Designing a minibinder against a LAGLIDADG homing endonuclease domain

The target, a LAGLIDADG homing endonuclease domain-containing protein from Chlorophyta (possibly just one domain of it): MKIQNKWKKLNIKISQELRDVIHGYIMSDGYLKNNGILTIEQGKQQKSFVCWLYKKFEILRSEKKIRLRTHLDKRTNRETYSYIFNTRALLKGFHHIWYKPVKKGGRVSFQKRLPKNISCFFSIPFITLWFAGDGTKMIGQKGAKFEVTSLTSEERQTLQQLFQQKYNISTKILRAGQSKKGTIKWTLSIPAPEYDKFRILITQMDLIPNLFPYKLCKKNNV

The starting binder, 91 residues long: DEEDDLEDLFFFLYQELEAMGEREKASRIEKNMESLIEALEEAADSSSSAELREVLSRLREYLERIRSSSSAAEKRALLEQAAEYLESVIE

Backbone model:
Amino acid sequence: MKIQNKWKKLNIKISQELRDVIHGYIMSDGYLKNNGILTIEQGKQQKSFVCWLYKKFEILRSEKKIRLRTHLDKRTNRETYSYIFNTRALLKGFHHIWYKPVKKGGRVSFQKRLPKNISCFFSIPFITLWFAGDGTKMIGQKGAKFEVTSLTSEERQTLQQLFQQKYNISTKILRAGQSKKGTIKWTLSIPAPEYDKFRILITQMDLIPNLFPYKLCKKNNV
Amino acid sequence: DEEDDLEDLFFFLYQELEAMGEREKASRIEKNMESLIEALEEAADSSSSAELREVLSRLREYLERIRSSSSAAEKRALLEQAAEYLESVIE
């Protein structure tokens, strides 16, 4: 038969945790092509994060090592470096739910959007990976926030509802300023009274405590 | 290739239904299954294959049976049957 299940033939089963990690990476930093290849690329300062992902993606990665990629910054005329690896072309299903086709001038391109089934994967690994990419701690007080400028108002509200419904964490959607090009910046914020609950979620995996400790508020002195 | 796309998509669906059965409370199965079906219906365009339309229609039939059930055990059994249906389509 021409149609043979390559997942079964390769004896690949993606664990629930890895599926949620994939979703969280796409939500934040990931670029997923319509051929099902996810590119994991981070700047030089994030080598440990690429290594962490490389281990998590063992069953999916197409390469036997992480590559160093050189970029010329035309503004400064200096070379910068990133660490990069690709997955196998196995993630077309994820592309179908994260991207909608958009027709412009007779061409079809793809626009990233929050999947309608996000309630199925709104989980500790998803939130953890999302926080690693788009999250920061608040300065001067307990709290955390996610960069959500690229989302629609409806999408931001969906995330707020999910935090409340699944984890009993009350969040706020706040205008956080304006870019130089006039784009209004938005954050989904976890205020001080809710922070301890949030910290418990994002420290169950080793990613944030070990690789992004600077994103956590200090435990001592509230 | 459309056949490769369908194979990947059906396996994605199968894995999502299995994960839902393994980690979701019975009270959330109906909502989560509906949202999964809607996500794929929205992602499909008018050129989607008749096979994809048949699979999504069949999953909606399972969803309606789940909605009609008052039993947590029955809802879980129906979800398992939906996953087995997808496994048979892949095979």

The binder meets the target mainly through its first two helices. Helix 1 runs from the target's lysine-rich N-terminus, past a patch formed by Gly93, Phe94, His96 and Ile97, to Gln16 and Arg19. Helix 2 lies against the target's Arg113, Lys116, Asn117, Ser119 and Cys120. All structures and outcomes here come from a model's scoring of the interface, and none has been checked by experiment. Each candidate changes the incumbent, the best binder so far, and is compared with it.

L36H+A39G comes out about level in the prediction, so the start remains the incumbent. Both helix 2 residues originally rest on target Asn117. In a shifted pose, His36 lies against target Gly93 and Ile97, while Gly39 only grazes His96 and Arg113. Contacts gained elsewhere may offset those lost at the target's N-terminus.

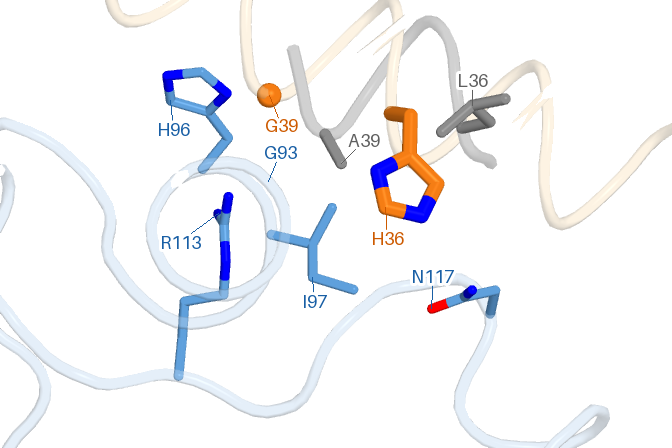
A39G and L36H near target Gly93, His96, Ile97, Arg113 and Asn117, with the old binder laid onto the new pose, old side chains gray, new ones orange and target residues blue. These views use one predicted model apiece and draw its polar contacts as dashes; the text counts only contacts that most of the models share.

R23P+E91D comes out behind. Binder Arg23, in helix 1, forms a salt bridge with target Asp20 and a hydrogen bond to the Cys120 backbone; proline keeps neither. In the binder's tail, Asp91 trades glutamate's salt bridge with target Lys8 for a backbone hydrogen bond to Lys2. The pose shifts, possibly because proline disturbs the helix.

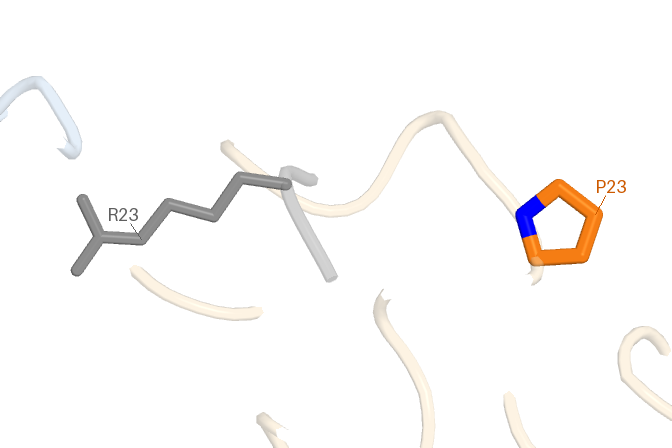
R23P, with the old binder laid onto the new pose and no target residue near enough to draw.

With F12S+A39E, the prediction puts the candidate far behind. The binder's Phe12 ring, on helix 1, normally covers target Gly93, Phe94 and Ile97, which a small polar serine could hardly do. Glu39 also brings charge where alanine touches target Asn117. The model finds no reliable placement, so these explanations rest on the old contacts.

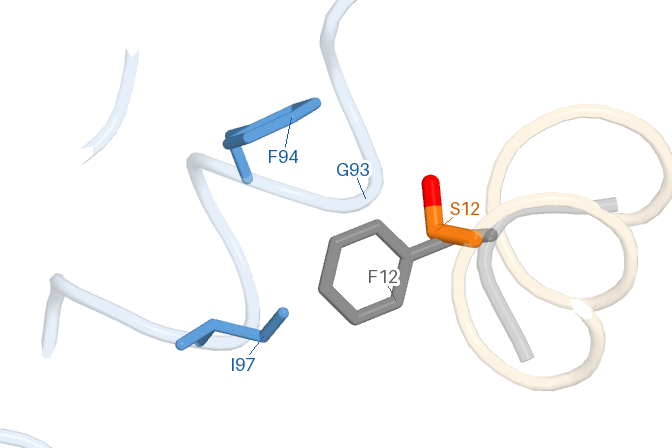
F12S with target Gly93, Phe94 and Ile97.

L9E+F12S also lands far behind, without a trustworthy pose. Binder Leu9 sits a helical turn from Phe12 and leans on target His96. Making both polar probably strips helix 1 of its hydrophobic footing.

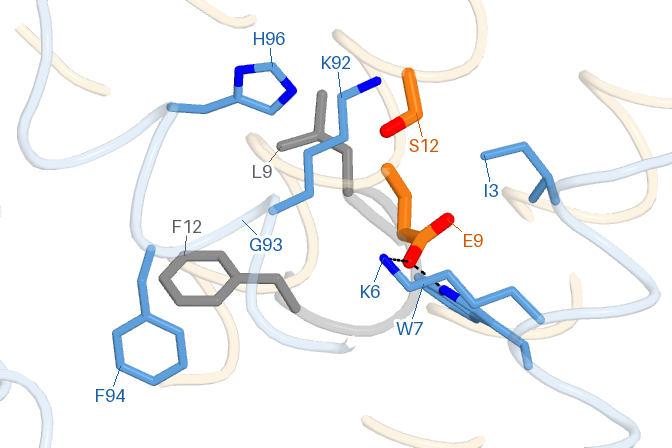
L9E and F12S with target residues including Lys92, Gly93, Phe94 and His96.

E7D+F12A+E42Y comes out far behind, and the complex is again too uncertain to read. In the incumbent, Glu7 lies along target Ile3 to Asn5 and hydrogen bonds to the nearby backbone, while Glu42 on helix 2 pairs with target Arg113. Either could matter, but the lost Phe12 ring is the common thread with the previous two candidates.

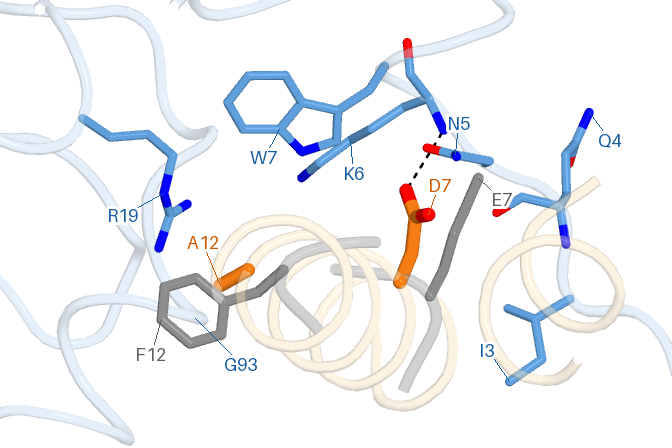
E7D and F12A with target residues including Ile3, Gln4, Asn5 and Gly93.

For E22A+R23K, the predicted result is a tie. At the end of helix 1, Ala22 loses glutamate's hydrogen bond to target Gln16, and Lys23 rests on Gln16 instead of bonding to Asp20 and Cys120. Those polar links seem dispensable, so their loss alone is unlikely to explain the proline candidate.

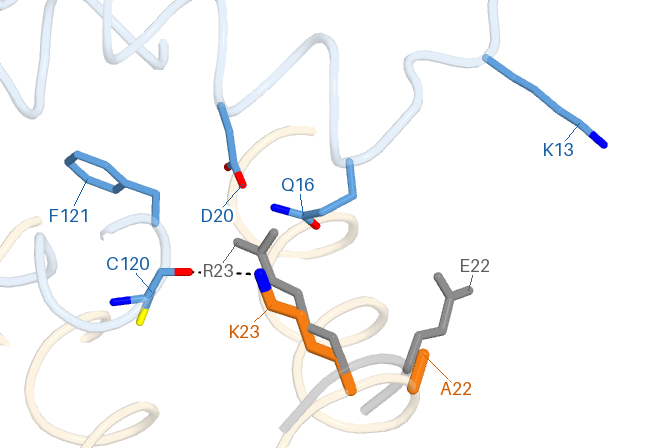
R23K and E22A with target residues including Gln16, Asp20 and Cys120.

E24R+A39K+I90D falls far behind, with no dependable pose. Binder Glu24, in a loop, only brushes target Ser119, Cys120 and Lys166; Ala39 touches Asn117, and Ile90 in the tail touches Asn5. Added positive charge near a basic surface could hurt, as could losing the isoleucine, and the effects cannot be separated.

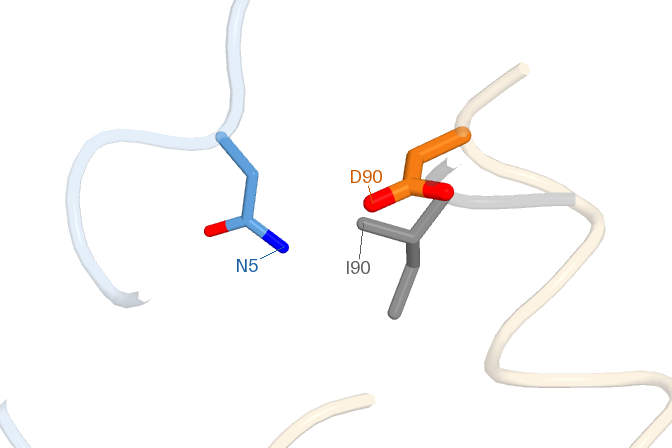
I90D with target Asn5, the variant laid onto the earlier design's pose.

D5R+F12Y comes out far ahead in the prediction and becomes the incumbent. Binder Tyr12 keeps the ring on target Gly93, Phe94 and Ile97, and now also lies against His23 and hydrogen bonds to His23 and Asn117. Tyrosine appears to suit a hydrophobic patch with polar groups at its rim. Near the start of helix 1, Arg5 gives up aspartate's salt bridge with target Lys92 to lean on and hydrogen bond with His96, while binder Asp4 picks up Lys92 and Lys6. Either change, or both, may drive the gain.

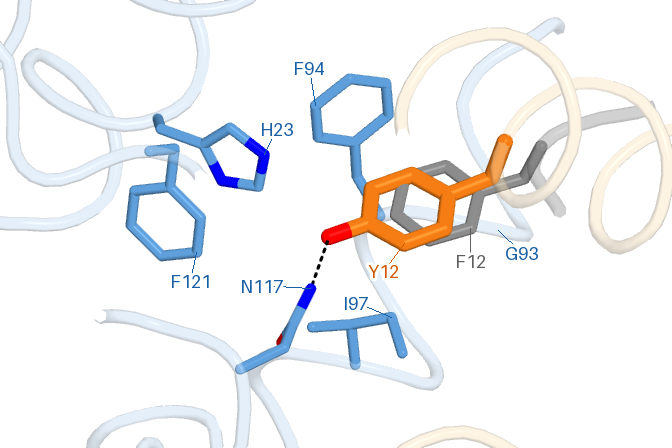
F12Y with target residues including His23, Phe94, Ile97 and Asn117.

D4K+L36D finishes about level and is not kept. Binder Lys4 replaces those new salt bridges with a positive charge beside target Lys92, which should be unfavorable. Asp36, however, hydrogen bonds to target Asn117, where leucine only touches it. The effects may cancel, or both may be small.

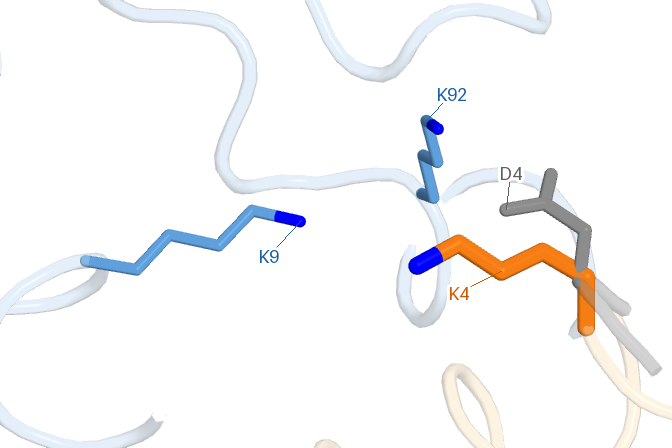
D4K with target Lys9 and Lys92, the old binder laid onto the new pose.

E7S+A19D comes out ahead and takes over as the incumbent. Binder Glu7 by now only rests against target Gln4 and Asn5, whereas Ser7 touches Ile3 and hydrogen bonds to Asn5 and the Gln4 backbone. A short polar side chain plausibly lets this loop settle closer. Further along helix 1, Asp19 touches target Gln16 just as alanine does, so its share is unclear.

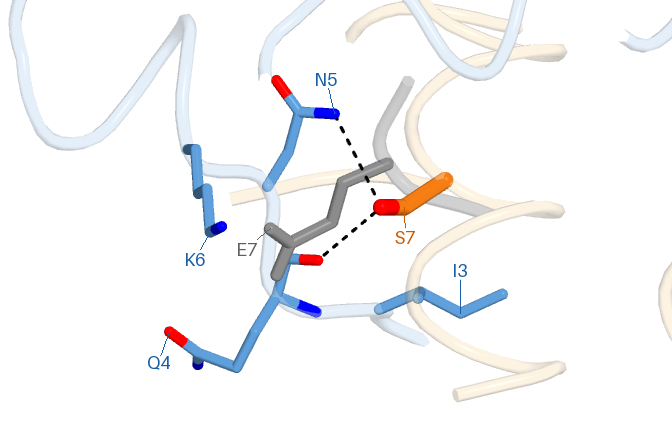
E7S with target Ile3, Gln4, Asn5 and Lys6.

The prediction leaves S7Q+Y12F+S35L far behind. The longer binder Gln7 hardly reaches target Asn5 and loses serine's hydrogen bonds. Phe12 still covers the hydrophobic patch but cannot bond to target His23 or Asn117. On helix 2, Leu35 lies against target Lys116 and Asn117 without serine's bond to Ser119. Each change removes a hydroxyl, suggesting that some of these hydrogen bonds matter.

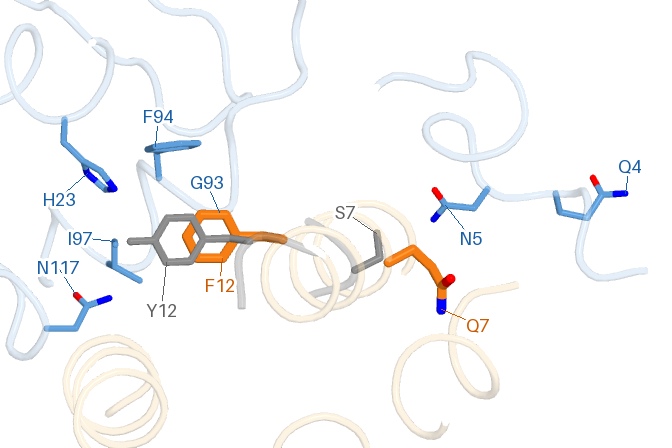
Y12F and S7Q with target residues including Asn5, His23, Ile97 and Asn117.

R5Q+F11L ends up far behind too. In the incumbent, Arg5 stretches across target Lys92 and His96 and hydrogen bonds to His95 and the Asn34 backbone; the shorter, neutral glutamine keeps only His96. Also on helix 1, Leu11 touches target Leu10 instead of phenylalanine's partners, Trp7 and Lys8. Lost reach and lost aromatic packing are both plausible causes.

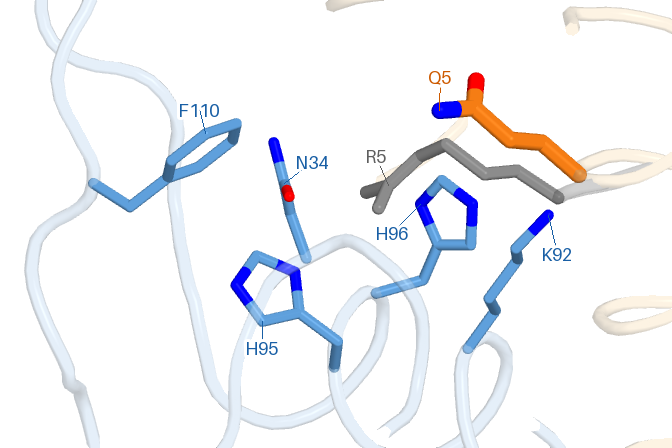
R5Q with target Asn34, Lys92, His95, His96 and Phe110.

S7A+Y12T comes out behind. Binder Ala7 keeps the packing and a backbone bond to target Asn5 but lacks serine's other hydrogen bonds. Thr12 touches only target Ile97, its hydroxyl apparently too close to the helix to stand in for tyrosine's. The contacts do not explain why this costs less than the candidate containing Y12F.

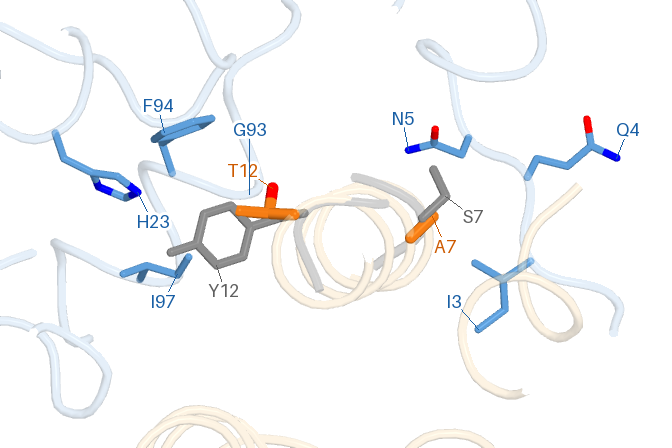
Y12T and S7A with target residues including Asn5, His23, Phe94 and Ile97.

D19S+I90Y trails far behind in the prediction, although binder Ser19 adds hydrogen bonds to target Gln16 and Arg19. Tyr90 keeps isoleucine's contact with target Asn5 but loses Lys8, and binder Arg5 loses its bonds to Asn34 and His95. The bulky ring may unsettle this end of the interface, or the negative charge at position 19 may be missed.

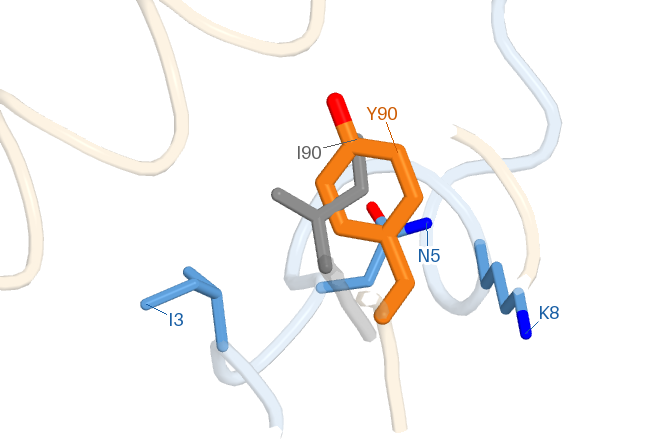
I90Y with target Ile3, Asn5 and Lys8.

L6E+S46Y+E87Y comes out ahead and becomes the incumbent. On helix 2, Tyr46 lies against target Pro101, which serine only skims. On helix 4, Tyr87 exchanges glutamate's salt bridge with target Lys8 for packing and a backbone hydrogen bond to it. Aromatic rings suit proline and lysine's carbon chain, so the tyrosines are the likelier contributors. Glu6, on helix 1, scarcely touches target His96, and the leucine it replaces has no lasting contact.

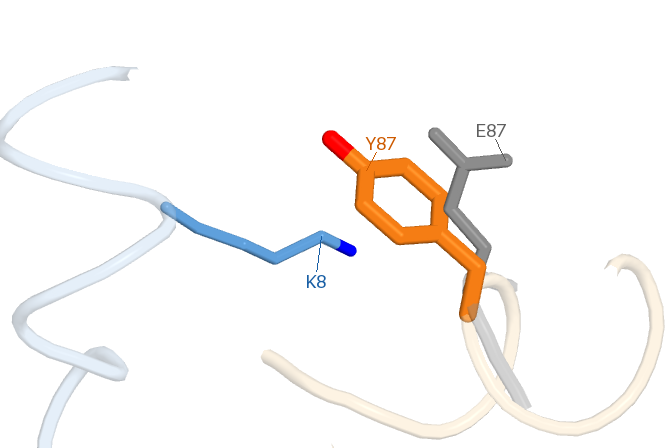
E87Y with target Lys8.

That candidate is the best overall. It carries D5R+L6E+E7S+F12Y+A19D+S46Y+E87Y and comes out far ahead of the start, with a confidently predicted interface.

Its sequence: DEEDRESDLFFYLYQELEDMGEREKASRIEKNMESLIEALEEAADYSSSAELREVLSRLREYLERIRSSSSAAEKRALLEQAAEYLYSVIE

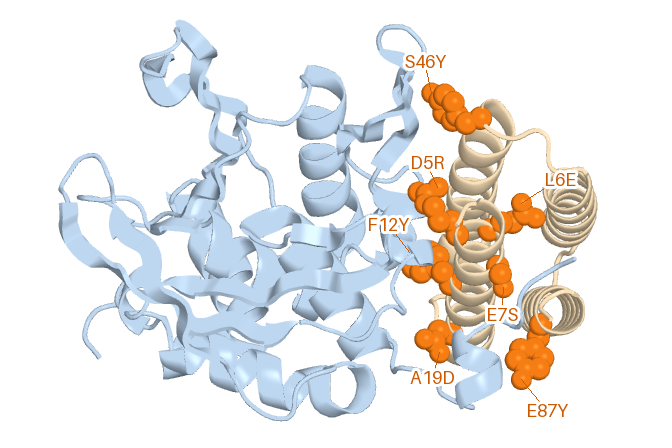
The whole final complex, target pale blue and binder pale orange, with side chains that differ from the start as orange spheres.

Since the changes always come in groups, preferences at single positions are inferences. The predictions favor an interface centered on binder helix 1, with tyrosine at 12 covering target Phe94 and Ile97 while bonding to His23 and Asn117. Around it they favor a long arginine at 5 for target His95 and His96, a small hydroxyl at 7 for Asn5, a hydrophobic leucine at 9 and an aromatic ring at 11 for Trp7.

Toward the edges, the favored design has aspartate at 19 pairing with target Arg19, serine at 35 bonding to Ser119, glutamate at 42 pairing with Arg113, tyrosines at 46 and 87 for Pro101 and Lys8, and isoleucine at 90. Binder positions 4, 22 and 36 look more forgiving.

The predictions argue most consistently against small residues at 12. Candidates with proline at 23, a charge at 9 or 39, or aspartate or tyrosine at 90 also fall behind, though their companion changes may be responsible. On this basic surface, well-placed rings and hydrogen bonds appear to count for more than keeping every salt bridge.